User: The target is a DUF6950 family protein from Alphaproteobacteria: MLSYGERVAIAQAAVNKYSGRPFEWGRADCVRLAAFVLREAGRPVSLTKAGAYSTATGALRALKRAGFSTLPEAVSAHGLVEIAPAAAWPGDLMLLPQEGEGTWGGALVVRLTNGRALGFIDGVGAILQPSALVTAWRLG

The starting binder is a nanobody, numbered sequentially along its chain: QVQLQESGGGLVQAGGSLRLSCAASGSISSNSIMTWYRQAPGKQREWVATMQSSGSTLYASSVEGRFTLSRDNAKNTVYLQMNSLKPEDTAVYYCNLVVNLDQYWGQGTQVTVSS

The predicted pose of the binder on its target:
């Protein structure tokens, strides 16, 4: 459905908005990054049911309020088809493994060109080379 | 194809000032994002400040009010003015440039703030 050029343009928009931007719960986090990419692809995304949040605990409560137990569950509920990470194209969402004993299921990142991804690392949006990926989703 | 060179580091007394430069060689677009990071021995790399493609600036809370970014487009250079330096600002400072989907790193410049 999306052309390669459209996918690269979406990936570029995400990099422009989030690279170098400090992580902030409820304003600049992996959910907001994912929502931005989905909207750039023309998918309707509403975060109204989740409500506002400003902490990790608040973010988890917001996820539960939206009807989901984990981030992968929420992504799949938006109608994206789950794929193997090796099959991801630019713009596709990917899941990094959960660090620690949290219940989020992992961290969402955006596939770029050349095997790289955009995500939040060490408190800031940055381009990274994933060493491990749990799953991915086709953007469209 | 873009090379970054940091300069301006050195030894300074607490309360002093330094101005770091990050000069890009080669062509860069006006749609670039320049980020300063720092890394002290034995610590993880820490975000310091970002100049967004719009020219807007963002600062880590630990440096806000003391550090200021500026840009000289004719020289393809971004500056980090560091005032009221503290011993905890001691680190190797790295510049990072994102142009399109490509990322470039400088080799770093040492800043040492003596008490």
């Amino acid at each position: 459905m999306l052309s390669y050029g459209e996918r690269v343009a979406i990936a570029q928009a995400a990099v422009n908005k989030y690279s170098g931007r400090p992580f902030e719960w409820g304003r600049a986090d992996c959910v907001r990054l994912a929502a931005f990419v989905l909207r750039e692809a023309g998918r309707p995304v509403s975060l109204t049911k989740a409500g506002a949040y400003s902490t990790a605990t608040g973010a988890l409560r917001a996820l539960k309020r939206a009807g989901f137990s984990t981030l992968p569950e929420a992504v799949s509920a938006h109608g994206l088809v789950e794929i193997a990470p090796a099959a991801a194209w630019p713009g596709d969402l990917m899941l990094l493994p959960q660090e620690g004993e949290g219940t989020w299921g992992g961290a969402l990142v955006v596939r770029l060109t050349n095997g790289r991804a955009l995500g939040f690392i060490d408190g800031v949006g940055a381009i990274l080379q994933p060493s491990a990926l749990v799953t991915a989703w086709r953007l469209g | 194809q873009v090379q970054l060179q940091e300069s301006g580091g050195g030894l300074v007394q607490a309360g002093g000032s330094l101005r770091l430069s990050c000069a890009a060689s080669g062509s860069i677009s006006s749609n670039s994002i320049m980020t300063w990071y720092r890394q002290a021995p034995g610590k993880q790399r820490e975000w310091v400040a970002t100049m967004q493609s719009s020219g807007s600036t963002l600062y880590a809370s630990s440096v806000e009010g003391r550090f200021t970014l500026s840009r000289d487009n004719a020289k393809n250079t971004v500056y980090l003015q560091m005032n009221s330096l503290k011993p905890e600002d001691t680190a190797v400072y790295y510049c990072n440039l994102v142009v399109n989907l490509d990322q470039y790193w400088g080799q770093g410049t040492q800043v040492t703030v003596s008490s």

All structures and changes in binding here are computed predictions, with no measurement to confirm them.

What happens in the first trial, p.Leu101Ser in the binder's CDR3?

Expert: It is predicted to bind far worse. Leu101 rests against Ala11, Gln12 and Val15 on a target helix, whereas the serine variant has no reliable pose. A small polar side chain probably cannot cover that partly hydrophobic surface. The starting nanobody remains the working design.

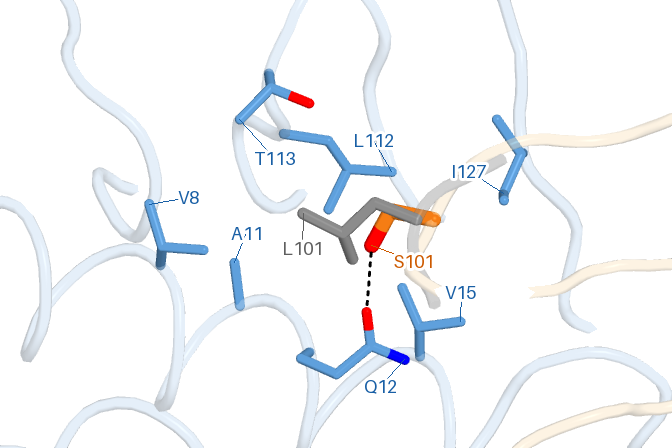
p.Leu101Ser near target Ala11, Gln12 and Val15, with the old side chain gray, the new one orange and target residues blue. These views use one predicted model apiece and draw its polar contacts as dashes; some don't hold up in repeat predictions, and the text doesn't count them.

User: What about p.Ile33Ser in CDR1 together with p.Thr50Ser in CDR2?

Expert: The pair is predicted to bind much worse and is dropped. Originally, Ile33 lies against target Ser19, while Thr50 touches target Gly20 and hydrogen-bonds to its backbone. In the variant, Ser33 hydrogen-bonds to target Asn16, and Ser50 only grazes Asn16 and Ser19.

The whole binder shifts. Its Tyr37 and Trp47 leave target Val124 and meet the loop around Gly20, and its Leu101 loses target Val15. The new contacts apparently fail to compensate, though neither mutation can be blamed individually.

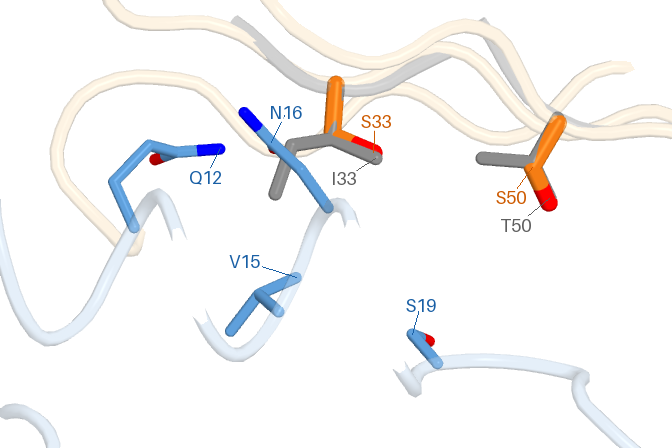
p.Ile33Ser and p.Thr50Ser near target Asn16 and Ser19, with the old binder laid onto the new pose.

User: How does p.Thr35Tyr in CDR1 fare alongside p.Leu101Trp?

Expert: Predicted binding is far worse, so neither is kept. Thr35 only brushes target Gly20, Leu101 sits on the helix, and with both enlarged no dependable pose emerges. Either aromatic side chain might crowd the interface, but this trial cannot separate them.

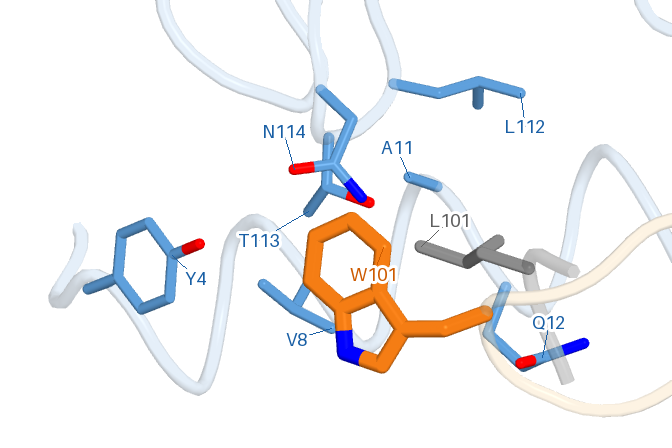
p.Leu101Trp near target Val8, Ala11 and Gln12, with the variant laid onto the earlier design's pose.

User: And p.Thr50Asn on its own?

Expert: This variant is predicted to bind worse and is set aside. Asn50 still touches target Gly20 but loses threonine's hydrogen bond to that backbone, and the binder's Trp47 forms one instead. Threonine's short, branched side chain may place its hydroxyl in a way that an amide cannot copy.

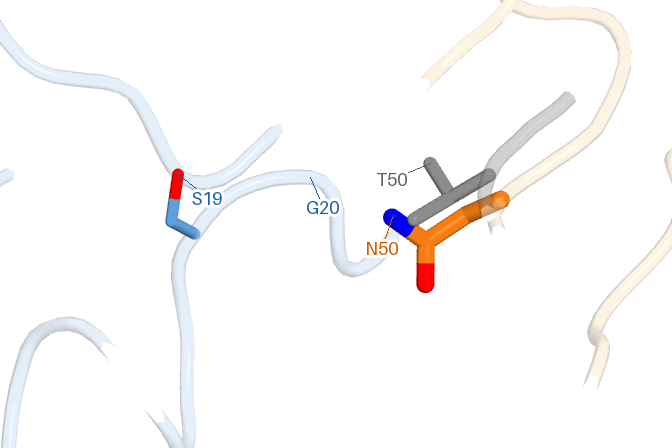
p.Thr50Asn beside target Ser19 and Gly20.

User: What does p.Ile33Phe do?

Expert: It is predicted to bind far worse, and isoleucine stays. The contact between Ile33 and target Ser19 gives way to a complex that cannot be modelled with confidence. Phenylalanine is also hydrophobic, so its larger, flat shape is the likelier problem.

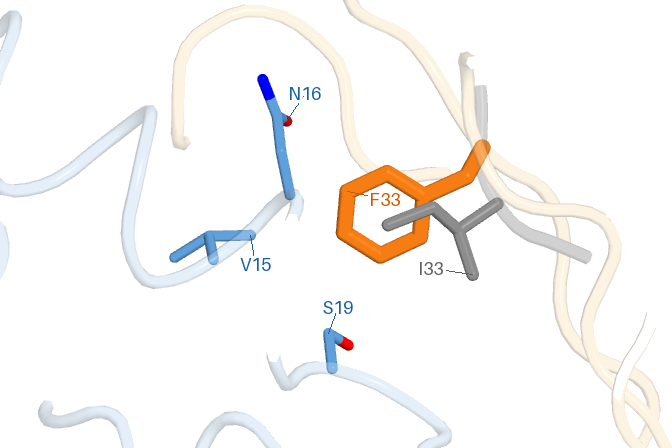
p.Ile33Phe near target Val15, Asn16 and Ser19.

User: Next is p.Thr50Gln. How does it compare?

Expert: Much worse binding is predicted, so it is discarded. Where threonine bonds to the backbone of target Gly20, glutamine yields no trustworthy pose. Glycine lets a partner approach closely, which may leave too little room for a longer side chain.

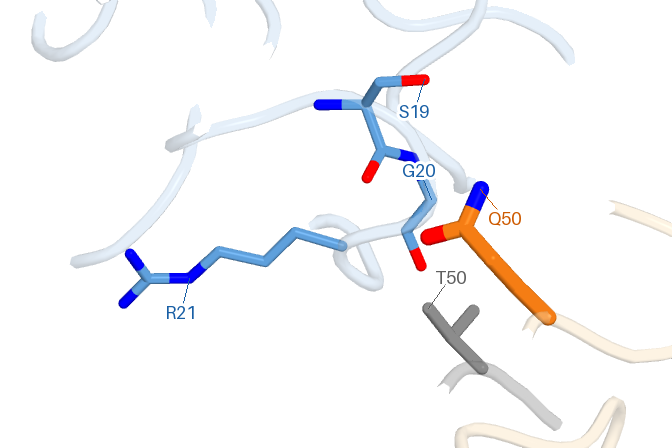
p.Thr50Gln near target Ser19, Gly20 and Arg21.

User: What is the result of p.Leu101Arg?

Expert: The arginine variant is predicted to bind far worse and is not adopted. No convincing pose replaces leucine's fit against target Ala11, Gln12 and Val15. Those residues offer no negative charge, so burying an arginine there is probably costly.

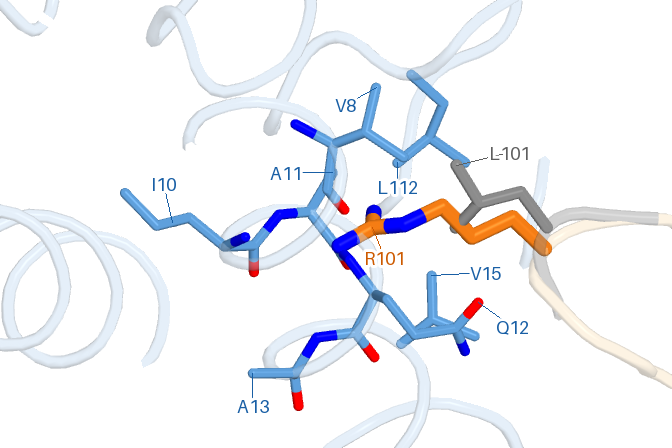
p.Leu101Arg near target Ala11, Gln12 and Val15, with the variant laid onto the earlier design's pose.

User: And p.Ile33Tyr?

Expert: It is expected to bind much worse, leaving the working design unchanged. As with phenylalanine, the binder's placement becomes uncertain. Tyrosine adds a hydroxyl that could hydrogen-bond, but the space that isoleucine occupies beside target Ser19 seems unsuited to either ring.

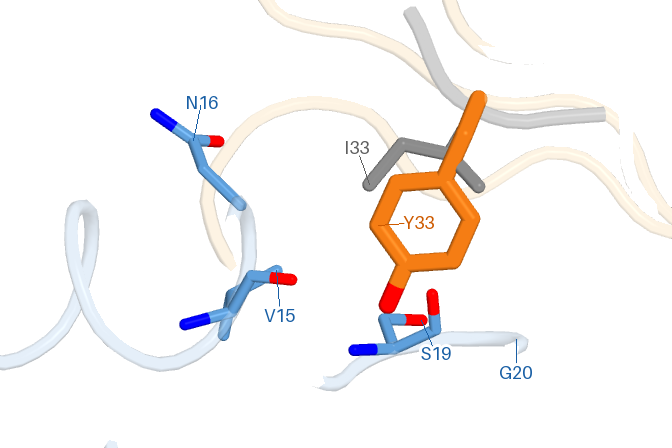
p.Ile33Tyr near target Asn16, Ser19 and Gly20, with the variant laid onto the earlier design's pose.

User: What comes of combining p.Leu101Val and p.Gln103Lys in CDR3?

Expert: Together they are predicted to bind far worse, and both are dropped. Leu101 normally meets the target helix and Gln103 meets Ile127 on a target strand, but the variant has no reliable pose. Valine may be too short, or lysine's charge unwelcome near target Arg116, and the two possibilities remain entangled.

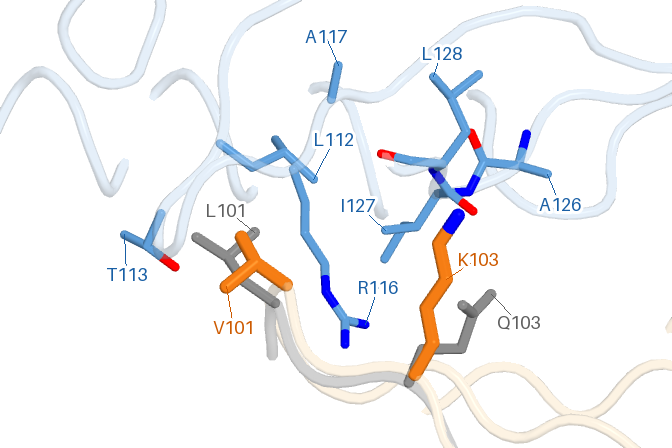
p.Leu101Val and p.Gln103Lys near target Leu112, Arg116 and Ile127, with the variant laid onto the earlier design's pose.

User: How about p.Leu101Ile?

Expert: This too is predicted to bind far worse, so leucine stays. Ile101 keeps contact with target Gln12 and Val15, loses Ala11 and picks up Thr113. That modest exchange hardly explains so large a drop. Isoleucine matches leucine in size but branches nearer the backbone, which suggests that exact shape matters here.

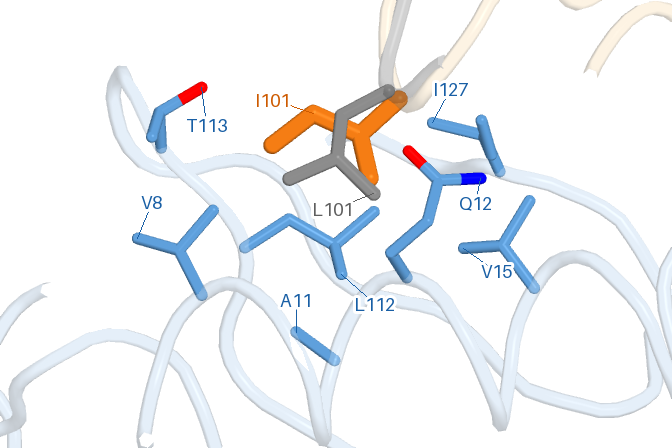
p.Leu101Ile among target Ala11, Gln12, Val15 and Thr113.

User: What happens with p.Gln52Lys in CDR2 plus p.Asp102Glu in CDR3?

Expert: The pair is predicted to bind better and becomes the working design. Neither original residue has a steady target contact. Now Lys52 hydrogen-bonds to the backbone of target Asn16, and Glu102 forms a salt bridge with target Arg116, although the binder's Asn100 loses its backbone hydrogen bond to target Gln12.

Lysine's amino group suits a backbone carbonyl, and glutamate carries aspartate's charge one carbon farther out. Extra reach may help at both sites, but the gain cannot be assigned to either alone.

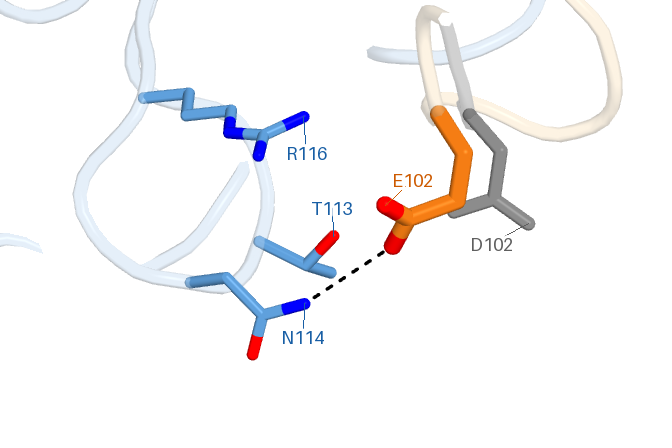
p.Asp102Glu near target Thr113, Asn114 and Arg116.

User: On that design, what do p.Asn31Gln in CDR1 and p.Thr50Ser do?

Expert: They are predicted to bind much worse, and neither carries forward. Beforehand, Asn31 lightly touches target Asn16 and Thr50 bonds to target Gly20. Afterwards, no pose is dependable. Serine keeps the hydroxyl but lacks the methyl that may help position it. However, serine appears here only alongside another mutation, so its own effect is unknown.

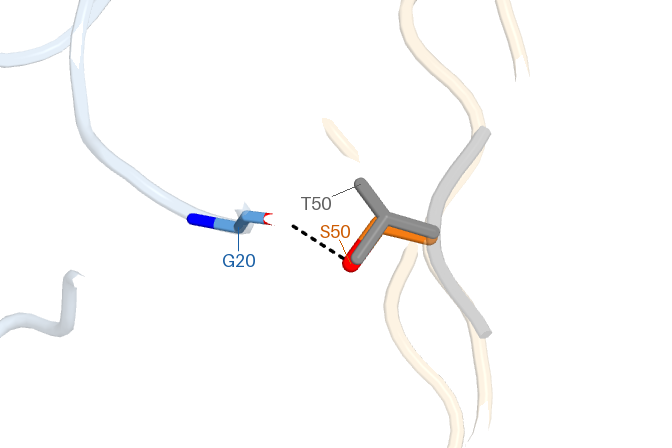
p.Thr50Ser beside target Gly20.

User: What about p.Leu58Tyr in CDR2?

Expert: Better binding is predicted, and Tyr58 joins Lys52 and Glu102 in the working design. Leucine only skims target Gly20, Arg21 and Pro22, whereas tyrosine settles against Arg21 and Pro22. Aromatic rings pair well with proline rings and arginine side chains, which plausibly explains the gain. The binder's Lys52 also adds a hydrogen bond to the backbone of target Lys17.

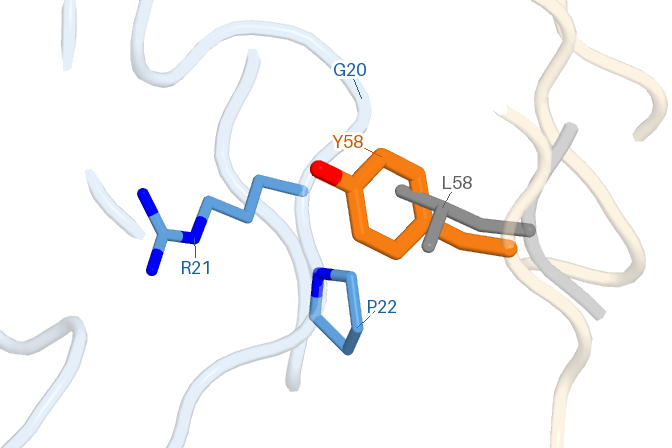
p.Leu58Tyr beside target Gly20, Arg21 and Pro22.

User: And its neighbour, p.Thr57Leu?

Expert: It is predicted to bind about the same and is not kept. Neither threonine nor leucine makes a lasting target contact, so the added hydrophobic surface apparently has nothing to cover.

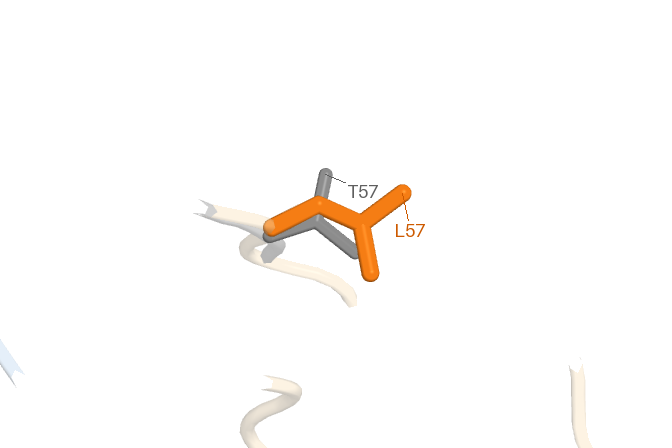
p.Thr57Leu, with no target residue close enough to draw.

User: What if p.Ser29Leu in CDR1 accompanies p.Thr57Leu?

Expert: Predicted binding is essentially unchanged, and the working design stands. Both positions lack steady target contacts before and after, a reminder that a residue can lie in a CDR without joining the interface.

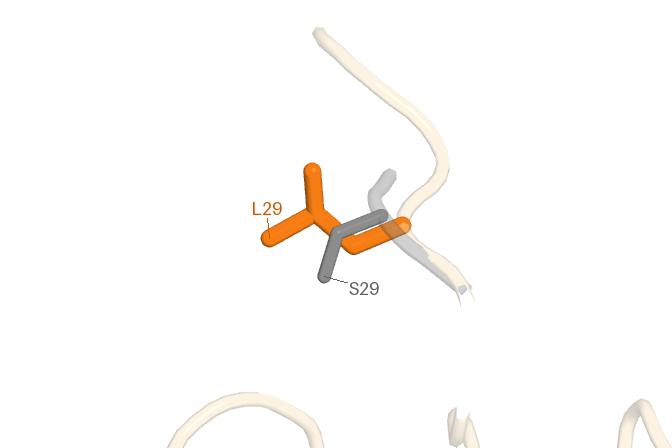
p.Ser29Leu, with no target residue near enough to show.

User: How does p.Ser29Leu do with p.Val99Gln in CDR3?

Expert: This pair is expected to bind about as well as the working design, which stays in place. Neither position engages the target steadily in either form. The binder's Asn31, which rests on target Asn16 in the working design, loses that contact at no evident cost.

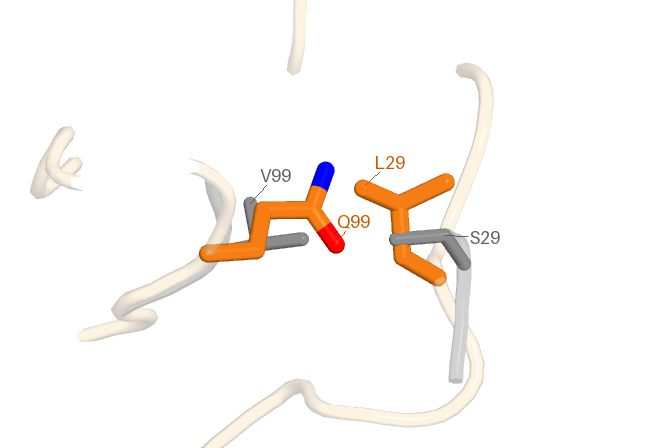
p.Ser29Leu and p.Val99Gln, with no target residue within drawing distance.

User: What is the effect of p.Leu101Gly?

Expert: It is predicted to bind far worse and is discarded. In the working design, Leu101 covers target Ala11, Gln12 and Val15, and its backbone hydrogen-bonds to Gln12. The glycine variant has no credible pose. Glycine could in principle keep a backbone bond, but it removes the side chain and may loosen the loop.

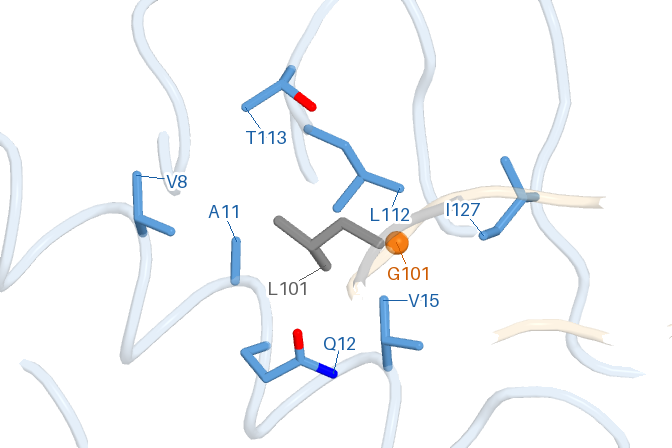
p.Leu101Gly near target Ala11, Gln12 and Val15, with the variant laid onto the earlier design's pose.

User: And p.Val99Gln alone?

Expert: The prediction shows no real change in binding, so valine stays. Neither side chain holds a steady target contact. The binder's Asn31 loses target Asn16 and its Ile33 loses target Ser19, which suggests that these particular contacts are dispensable, even though replacing Ile33 with an aromatic is poorly tolerated.

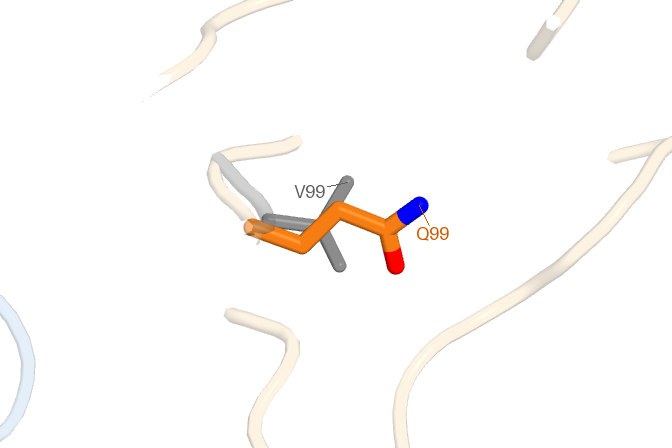
p.Val99Gln, with no target residue close enough to include.

User: Which design comes out best overall?

Expert: The nanobody carrying p.Gln52Lys, p.Leu58Tyr and p.Asp102Glu is predicted to bind better than the start, with a confidently modelled interface. Its sequence is: QVQLQESGGGLVQAGGSLRLSCAASGSISSNSIMTWYRQAPGKQREWVATMKSSGSTYYASSVEGRFTLSRDNAKNTVYLQMNSLKPEDTAVYYCNLVVNLEQYWGQGTQVTVSS

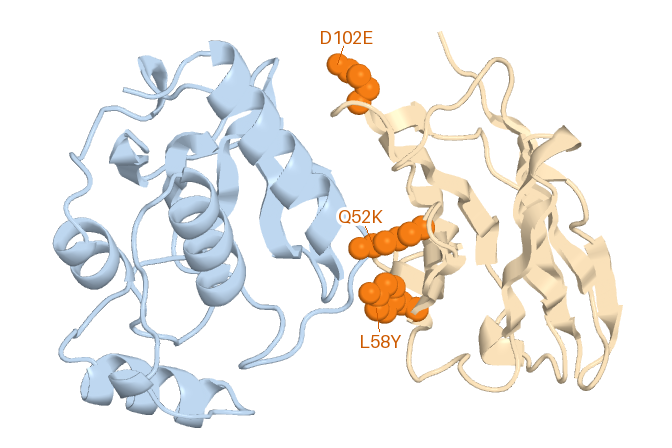
The whole final complex, with the target pale blue, the binder pale orange and the side chains at 52, 58 and 102 as orange spheres.

User: So what does this target want from a binder?

Expert: The predictions favor leucine at binder position 101, against the target helix at Ala11, Gln12 and Val15. Along the following target loop, they favor isoleucine at 33 beside Ser19, threonine at 50 bonding to the Gly20 backbone, and tyrosine at 58 against Arg21 and Pro22. Lysine at 52 and glutamate at 102 are favored as a pair, reaching the backbone of target Asn16 and Lys17 and the charge of target Arg116.

The binder's Trp47 also covers target Pro22 and Val124, while its Val98 and Gln103 meet target Ile127, with Gln103 bonding to the backbone. None of these is varied alone, so their preferences remain open.

The mutations tried at binder positions 29, 57 and 99 offer no predicted gain. The predictions argue against aromatic rings at 33, amides at 50, and giving up leucine at 101, even for isoleucine. They favor preserving those close fits and adding well-matched side chains where the binder falls just short of the target.